# Nanobody substitutions at the interface with a DUF3775 protein

The target is a DUF3775 domain-containing protein from Ectothiorhodospiraceae.

Target sequence: MLQISPNLVCWFISHVREFHAQEDVMLPDEPDHQNETWIDEALEEHADNVVYLELKNTVEELEPELQANMVALMWLGRGDYSEDEWDLALEEAKSNWTPRTADYLLATPMGADYLAEGLAMLGHSCEDD

Starting nanobody, numbered sequentially along the chain: QVQLVESGGGPVEAGGSLRLSCAASGRTYTIFLMAWFRQAPGKEREFLSVLKVALDTTSIADSVKGRFTMSRDPAKITVYLQMNGLKPEDTAVYYCAATERILLSLSRDEEDYDDWGQGTQVTVSS

Modelled complex:
């Protein structure tokens, strides 16, 4: 069962798209969750980017379990897990949680699309009010 | 793209309480900040409180700290201003405002807010 608010995920999606659309934002190819050098490079490039810093702060204020929900949603939408494997994806994301989770989510170039697809697979959509 | 509608204003006795509401509609999931301002006759518009929607983090102006509280409906984007211990000097038009632009801080500057309600009158009698 999704533990994070779908509305918060939708907020994140819309602003990650804003971040990725900025002309001076250069994102790496598909990030390696376990490669800290890759994460460090992403962090250096965005140290003074207002949208990046606020999105990072928002994710980091969440409990680690809720951050793992976002990662599991992204993996679901990326196709690593099927819809009926949500509990497996979530357990794996919880087990792999690190303090760099916000950076991983933000640096993933297709991350917003993966999150949106993951929400849709679980029956949620980012709709106008 | 966001529409704001205030309600809950009206006359009130000094020492009384009122709760203002601001309902947001449209693309509400894109809102970064919602804020309350007021403008008394002959004065500049004054910041009262701001809420960061994603985390429900609030800040409140020193002039009303301890008397006013800002909160949000957890199910939708409706923000409240609970006003206690009202004084005649609180008489003003109260405005709800929102911005979708991400800023470094909880902005107190009215120029950072793109969407405004029409305002609701609060009149505090002695």
């Amino acid at each position: 069962m999704l533990q994070i608010s779908p509305n918060l995920v939708c907020w994140f999606i819309s602003h990650v798209r804003e971040f990725h659309a900025q002309e001076d934002v250069m994102l790496p190819d598909e990030p390696d969750h376990q490669n800290e050098t890759w994460i460090d490079e992403a962090l250096e490039e965005h140290a003074d980017n207002v949208v990046y810093l606020e999105l990072k702060n928002t994710v980091e204020e969440l409990e680690p379990e809720l951050q793992a929900n976002m990662v599991a949603l992204m993996w679901l939408g990326r196709g690593d897990y099927s819809e009926d494997e949500w509990d497996l994806a979530l357990e794996e994301a919880k087990s792999n949680w690190t303090p760099r989770t916000a950076d991983y989510l933000l640096a993933t170039p297709m991350g917003a699309d993966y999150l949106a697809e993951g929400l849709a697979m679980l029956g949620h959509s980012c709709e106008d009010d | 793209q966001v529409q704001l509608v205030e309600s809950g204003g009206g006359p009130v006795e000094a020492g009384g309480s009122l709760r203002l509401s601001c309902a947001a509609s449209g693309r509400t999931y894109t809102i970064f900040l919602m804020a309350w301002f007021r403008q008394a006759p002959g004065k500049e518009r004054e910041f009262l409180s701001v809420l960061k929607v994603a985390l429900d983090t609030t800040s409140i102006a020193d002039s009303v700290k301890g008397r006013f509280t800002m909160s949000r409906d957890p199910a939708k984007i409706t923000v409240y201003l609970q006003m206690n211990g009202l004084k005649p000097e609180d008489t003003a038009v109260y405005y709800c405002a929102a911005t979708e632009r991400i800023l470094l801080s909880l902005s107190r500057d009215e120029e950072d807010y793109d969407d405004w309600g029409q305002g609701t009158q609060v009149t505090v009698s002695s």

All structures and binding outcomes described here are computational predictions, not measurements.

## CDR1 and the adjoining CDR3 edge

The first mutant carries Phe32→Val/Leu103→His, and the predicted verdict is a large loss. In the starting nanobody, Phe32 of CDR1 rests against target Glu54, which Leu103 of CDR3 only grazes. The mutant cannot be placed reliably on the target, so its contacts are unknown and neither substitution can be singled out. The starting design remains the parent sequence.

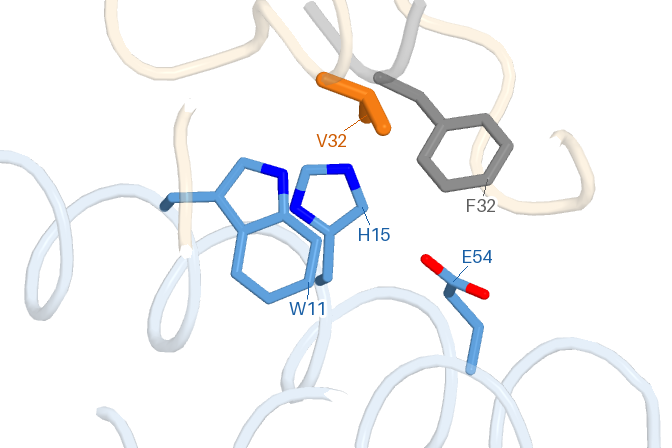
Phe32→Val near target Trp11, His15 and Glu54, with the old side chain gray, the new one orange and target residues blue. Here and below, any dashes link polar atoms that lie close in one sampled model; the text goes by what most predictions agree on, which may be fewer bonds.

The modelled interaction of the Tyr29→Lys mutant loses strength against the parent sequence. Tyr29 lies against Cys10 and Ser14 on a target helix, whereas the lysine mutant has no dependable pose. A flexible, charged chain is probably a poor replacement for a ring on this uncharged patch. The substitution is dropped.

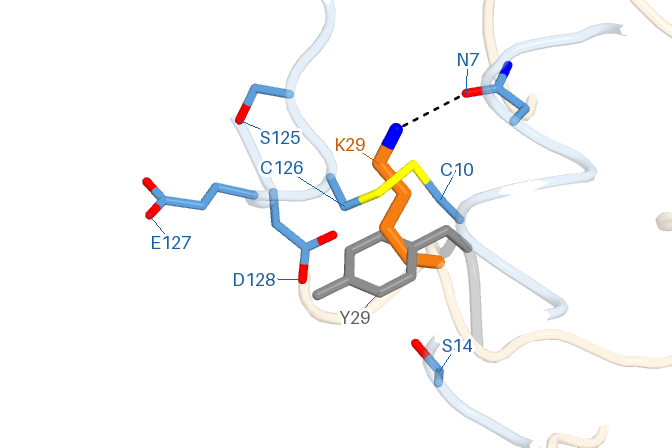
Tyr29→Lys with nearby target residues, including Asn7, Cys10, Ser14 and Cys126.

The Tyr29→Phe/Phe32→His change greatly helps predicted binding. Phe29 keeps the contacts with target Cys10 and Ser14 and also reaches Cys126 and Glu127 in the target's C-terminal tail. His32 sits against target Glu54 as phenylalanine does, and binder Leu104 now joins it there. Losing the hydroxyl may let ring 29 settle between helix and tail, and a polar imidazole may suit an acidic neighbor, although the two effects cannot be separated. This mutant becomes the parent sequence.

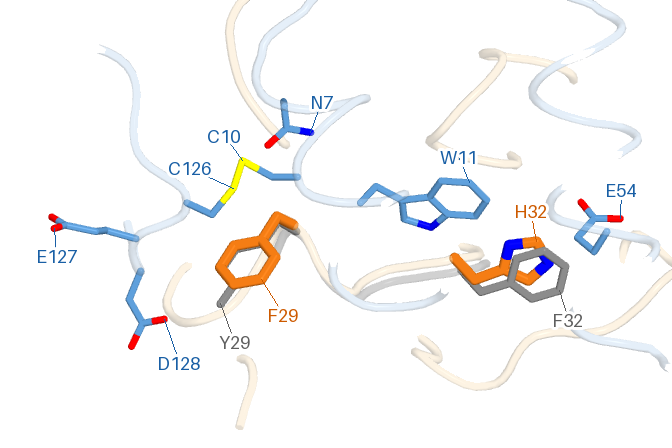
Tyr29→Phe/Phe32→His with target residues including Cys10, Trp11, Glu54, Cys126 and Glu127.

It seems that Arg27→Lys/Thr30→Asn, placed in the parent sequence, is strongly unfavorable to computed binding. Lys27 turns a marginal contact with target Asp128 into a backbone hydrogen bond. Asn30 keeps the backbone bond to target His15 and adds a hydrogen bond to Ser14. However, binder Gly26 and Thr28 both lose their hydrogen bonds to target Asp129, which may cost more than the new bonds supply. Neither substitution is kept.

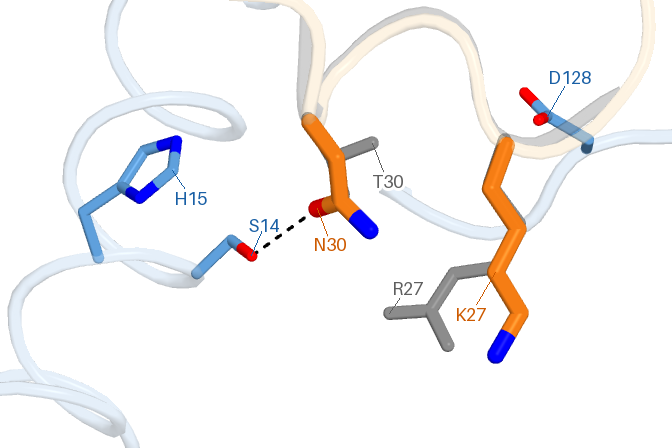
Arg27→Lys/Thr30→Asn beside target Ser14, His15 and Asp128.

## The binder loops along the target helices

For Glu100→Leu in CDR3, the predicted verdict is a loss. Both side chains make only glancing contact with target His15, so leucine finds little surface to bury itself against. Elsewhere, binder Thr28 no longer rests on target Asp129, but the local contacts offer no clear explanation. The parent sequence is unchanged.

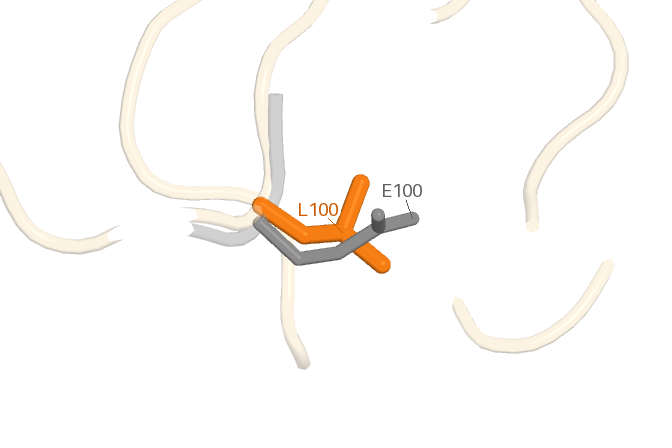
Glu100→Leu, with no target residue close enough to be drawn.

The Leu103→Ile/Leu104→Ala mutant is expected to interact more weakly than the parent sequence. Residue 103 stays at the fringe, while Leu104 covers target Val50, Leu53 and Glu54, a patch that alanine scarcely reaches. Binder Lys52 gains a hydrogen bond to target Thr58, but Ile102 loses target Val50, and Gly26 and Thr28 lose contacts with target Asp129. Reduced nonpolar coverage is a plausible cause, though not isolated here. The pair is discarded.

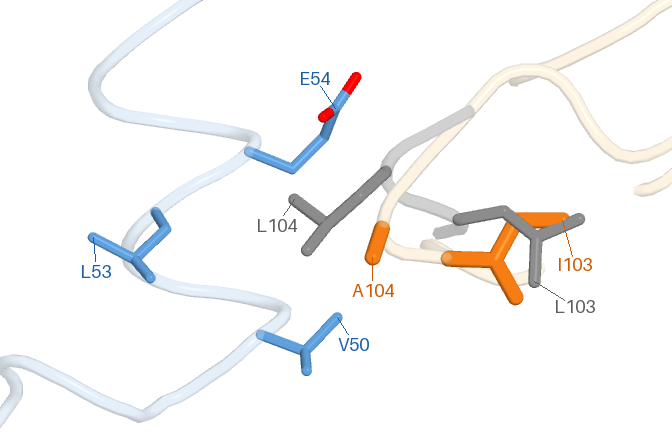
Leu103→Ile/Leu104→Ala opposite target Val50, Leu53 and Glu54.

The Thr30→Asn/Ala54→Asn change severely hurts modelled binding. Asn30 exchanges the backbone hydrogen bond to target His15 for a bond to Ser14. In CDR2, Ala54 lies against target Trp11, whereas Asn54 bonds to target Asn7 and contacts Leu8. Binder Thr28 also releases target Asp129, and Phe29 leaves target Ser14. Again, new polar contacts apparently fail to repay those displaced, and the parent sequence stands.

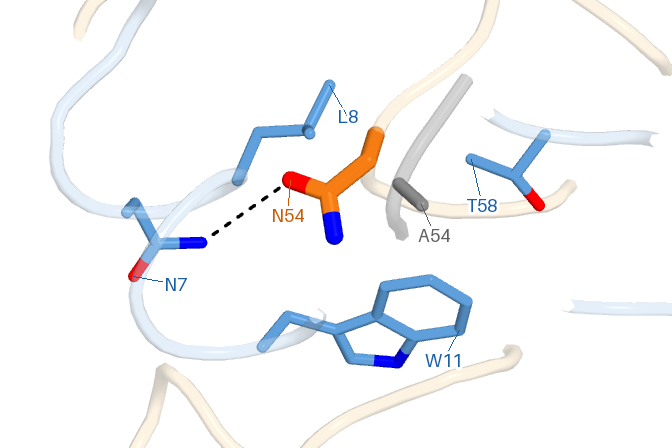
Ala54→Asn among target Asn7, Leu8, Trp11 and Thr58.

Placed in the parent sequence, Glu100→Thr appears favorable to predicted binding. Threonine, like glutamate, only brushes target His15, so the contacts do not explain the gain. Removing a negative charge near an acidic target could help, but leucine also removes it and fares worse. A small, neutral, polar residue may better suit this part of the loop. Thr100 is carried forward.

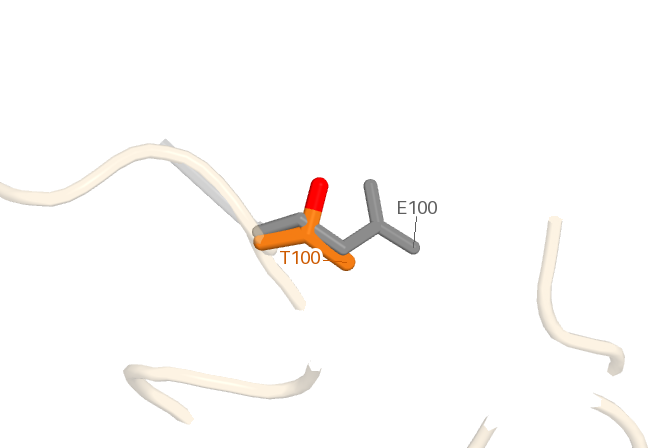
Glu100→Thr, with no target residue within drawing distance.

## The acidic tail and the surface around target Glu54

With Thr28→Lys/Ile102→Leu, the computed verdict is a gain. Lys28 stays against target Asp129 and replaces threonine's hydrogen bond with a salt bridge. Leu102 retains target Trp11, His15, Val51 and Glu54, trading Val50 for target Leu55. Binder Ser25 and Arg27 settle against target Asp129 and Asp128, respectively, while Phe29 exchanges target Ser14 for Asn7. Charge pairing at the tail and a better fit between the helices may both contribute. Both substitutions enter the parent sequence.

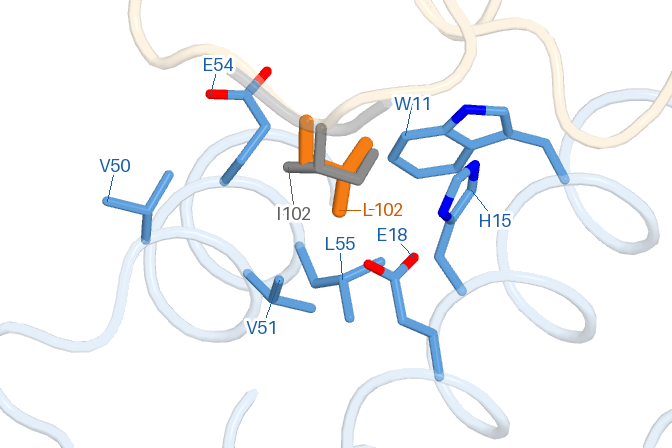
Ile102→Leu with target residues including Trp11, His15, Val50, Val51, Glu54 and Leu55.

The predicted interaction of the Lys52→Asn mutant is far weaker than that of the parent sequence. Lys52 in CDR2 forms a salt bridge with target Glu54, which the shorter, neutral asparagine hardly reaches. The backbone bond between binder Gly26 and target Asp129 also disappears. As a single substitution, this suggests that the charge pair is an important anchor. Lys52 is retained.

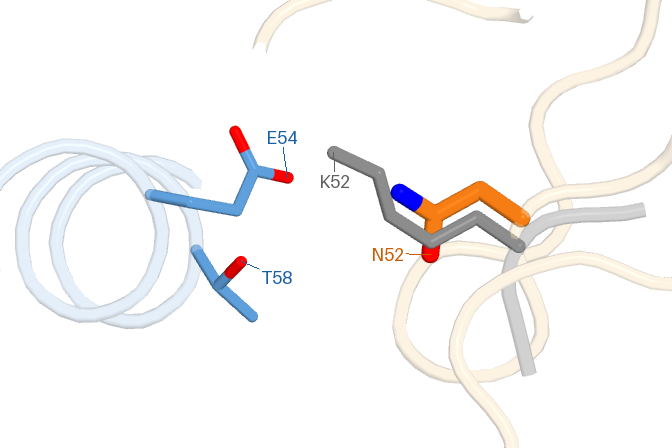
Lys52→Asn beside target Glu54 and Thr58.

The Gly26→Ala/Arg27→Asn change hurts computed binding. Ala26 lacks glycine's backbone-to-backbone hydrogen bond with target Asp129, and Asn27 offers target Asp128 a backbone bond in place of arginine's salt bridge. Binder Ser25 and Lys28 also disengage from Asp129, so both salt bridges to the tail are gone. Lost charge, restricted backbone geometry or both could be responsible. Neither substitution is adopted.

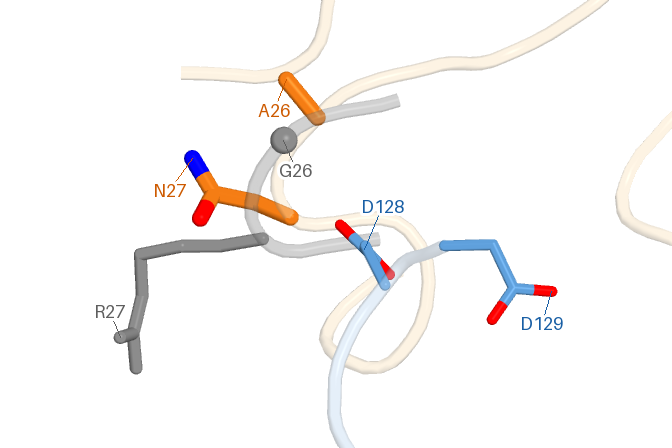
Gly26→Ala/Arg27→Asn alongside target Asp128 and Asp129.

## CDR3 and CDR1 across the interface

In the parent sequence, Gly26→Leu/Leu104→Trp seems highly unfavorable to predicted binding. Gly26 normally bonds to the backbone of target Asp129, and Leu104 lies across target Val50, Leu53 and Glu54. Added bulk might disturb either site, but no trustworthy complex emerges to show which. The mutant is set aside.

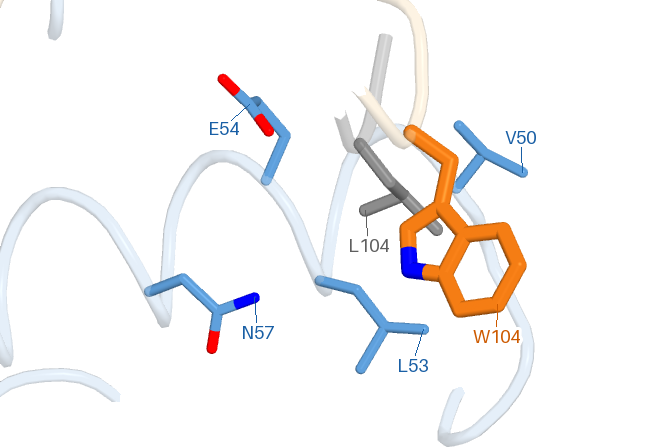
Leu104→Trp near target Val50, Leu53, Glu54 and Asn57.

For Leu103→Val, the modelled verdict is a loss. Both residues merely skim target Glu54, leaving the result unexplained by contacts. A shorter, β-branched side chain might alter the shape of CDR3 between its two contact residues, Leu102 and Leu104. Leu103 stays.

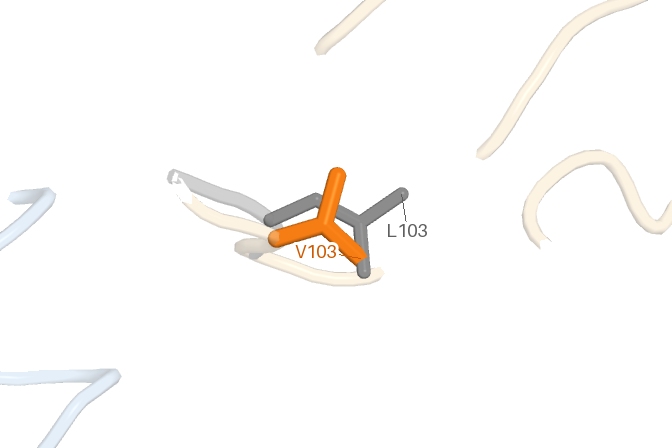
Leu103→Val, with no target residue near enough to appear.

The computed interaction of the Gly26→Leu/His32→Thr mutant loses much strength against the parent sequence. The substitutions remove the glycine that bonds to target Asp129 and the ring that rests on target Glu54, and the resulting pose is too uncertain to interpret. Both mutants containing Leu26 behave this way, as does the one containing Val32, so either position could be responsible. The pair is rejected.

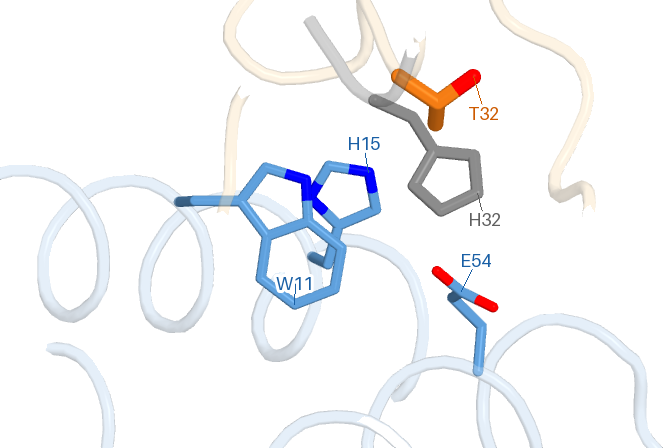
His32→Thr near target Trp11, His15 and Glu54.

The Lys28→His/Leu102→Tyr change sharply hurts predicted binding. No reliable binding geometry is found, so any explanation rests on the old contacts. Histidine, mostly neutral, is unlikely to reproduce the salt bridge from Lys28 to target Asp129. Tyrosine may be too large for the site that Leu102 fills among target Trp11, His15, Val51, Glu54 and Leu55. The parent sequence is kept.

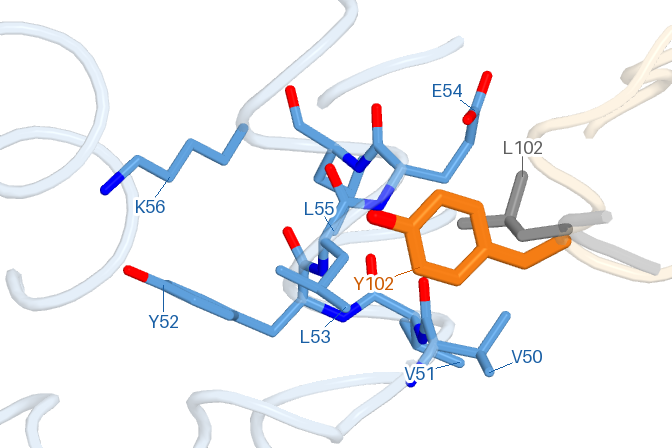
Leu102→Tyr, with the mutant laid onto the earlier design's pose, beside target residues Val50 through Lys56.

It seems that Leu103→Gly/Leu104→Arg is very unfavorable to modelled binding. Gly103 remains peripheral, while Arg104 gives up leucine's contacts with target Val50 and Leu53 and only grazes Glu54, forming no salt bridge. This patch appears to favor nonpolar coverage despite the nearby acid, although glycine may also loosen the loop. Neither substitution is carried forward.

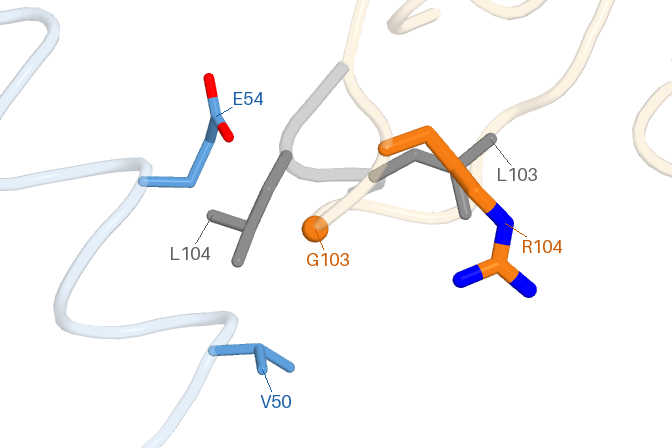
Leu103→Gly/Leu104→Arg near target Val50 and Glu54, with the old binder laid onto the new pose.

Lys28→Thr/His32→Phe restores two starting residues, and the predicted verdict is a loss. Thr28 loses the salt bridge to target Asp129 and makes only faint contact with Asp128, while binder Ser25 and Gly26 also release Asp129. Phe29 shifts from target Asn7 back to Ser14, and Phe32 contacts target Glu54 as histidine does. The contacts point toward a weaker hold on the tail, without excluding a role for position 32. The parent sequence stands.

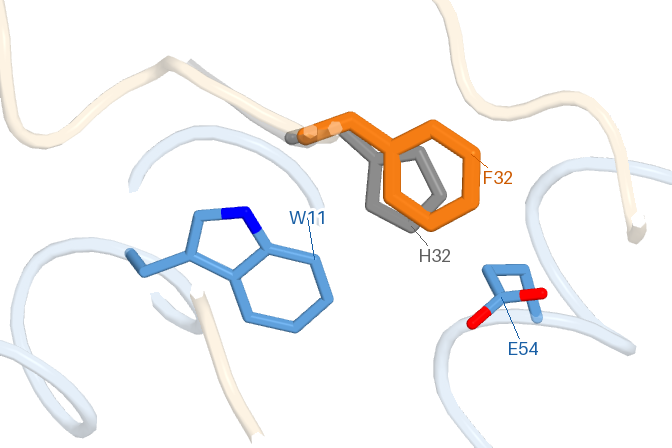
His32→Phe beside target Trp11 and Glu54.

## The whole interface

The best design carries Thr28→Lys/Tyr29→Phe/Phe32→His/Glu100→Thr/Ile102→Leu. It is predicted to bind far better than the starting nanobody, and its interface is modelled with confidence.

Final sequence: QVQLVESGGGPVEAGGSLRLSCAASGRKFTIHLMAWFRQAPGKEREFLSVLKVALDTTSIADSVKGRFTMSRDPAKITVYLQMNGLKPEDTAVYYCAATTRLLLSLSRDEEDYDDWGQGTQVTVSS

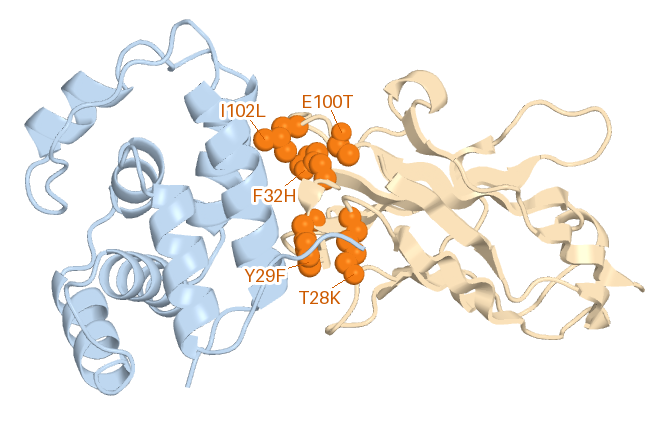
The final complex, with the target pale blue, the binder pale orange and side chains that differ from the start shown as orange spheres.

The predictions favor a binder that holds the target's acidic tail and its helices together. At the tail, they favor positive side chains at binder positions 27 and 28, paired with target Asp128 and Asp129, and a glycine at 26 that bonds to the tail's backbone. Binder Phe29 supplies a nonpolar ring spanning target Cys10 and Cys126.

On the helices, the favored arrangement meets target Glu54 with a salt bridge from binder Lys52 and a ring at position 32, histidine in the best design. Leucines at 102 and 104 cover the neighboring hydrophobic surface. Binder Thr30 and Ile31 provide backbone hydrogen bonds to target His15 and Trp11, and the small Ala54 rests against that tryptophan. Thr100 and Leu103 are preferred despite making little contact.

The predictions argue against neutralizing Lys52, placing lysine at 29, or trading established contacts for new hydrogen bonds. They also disfavor enlarging Gly26, removing the ring at 32, and replacing the contact leucines with much smaller, bulkier or charged residues, although those cautions rest on paired substitutions.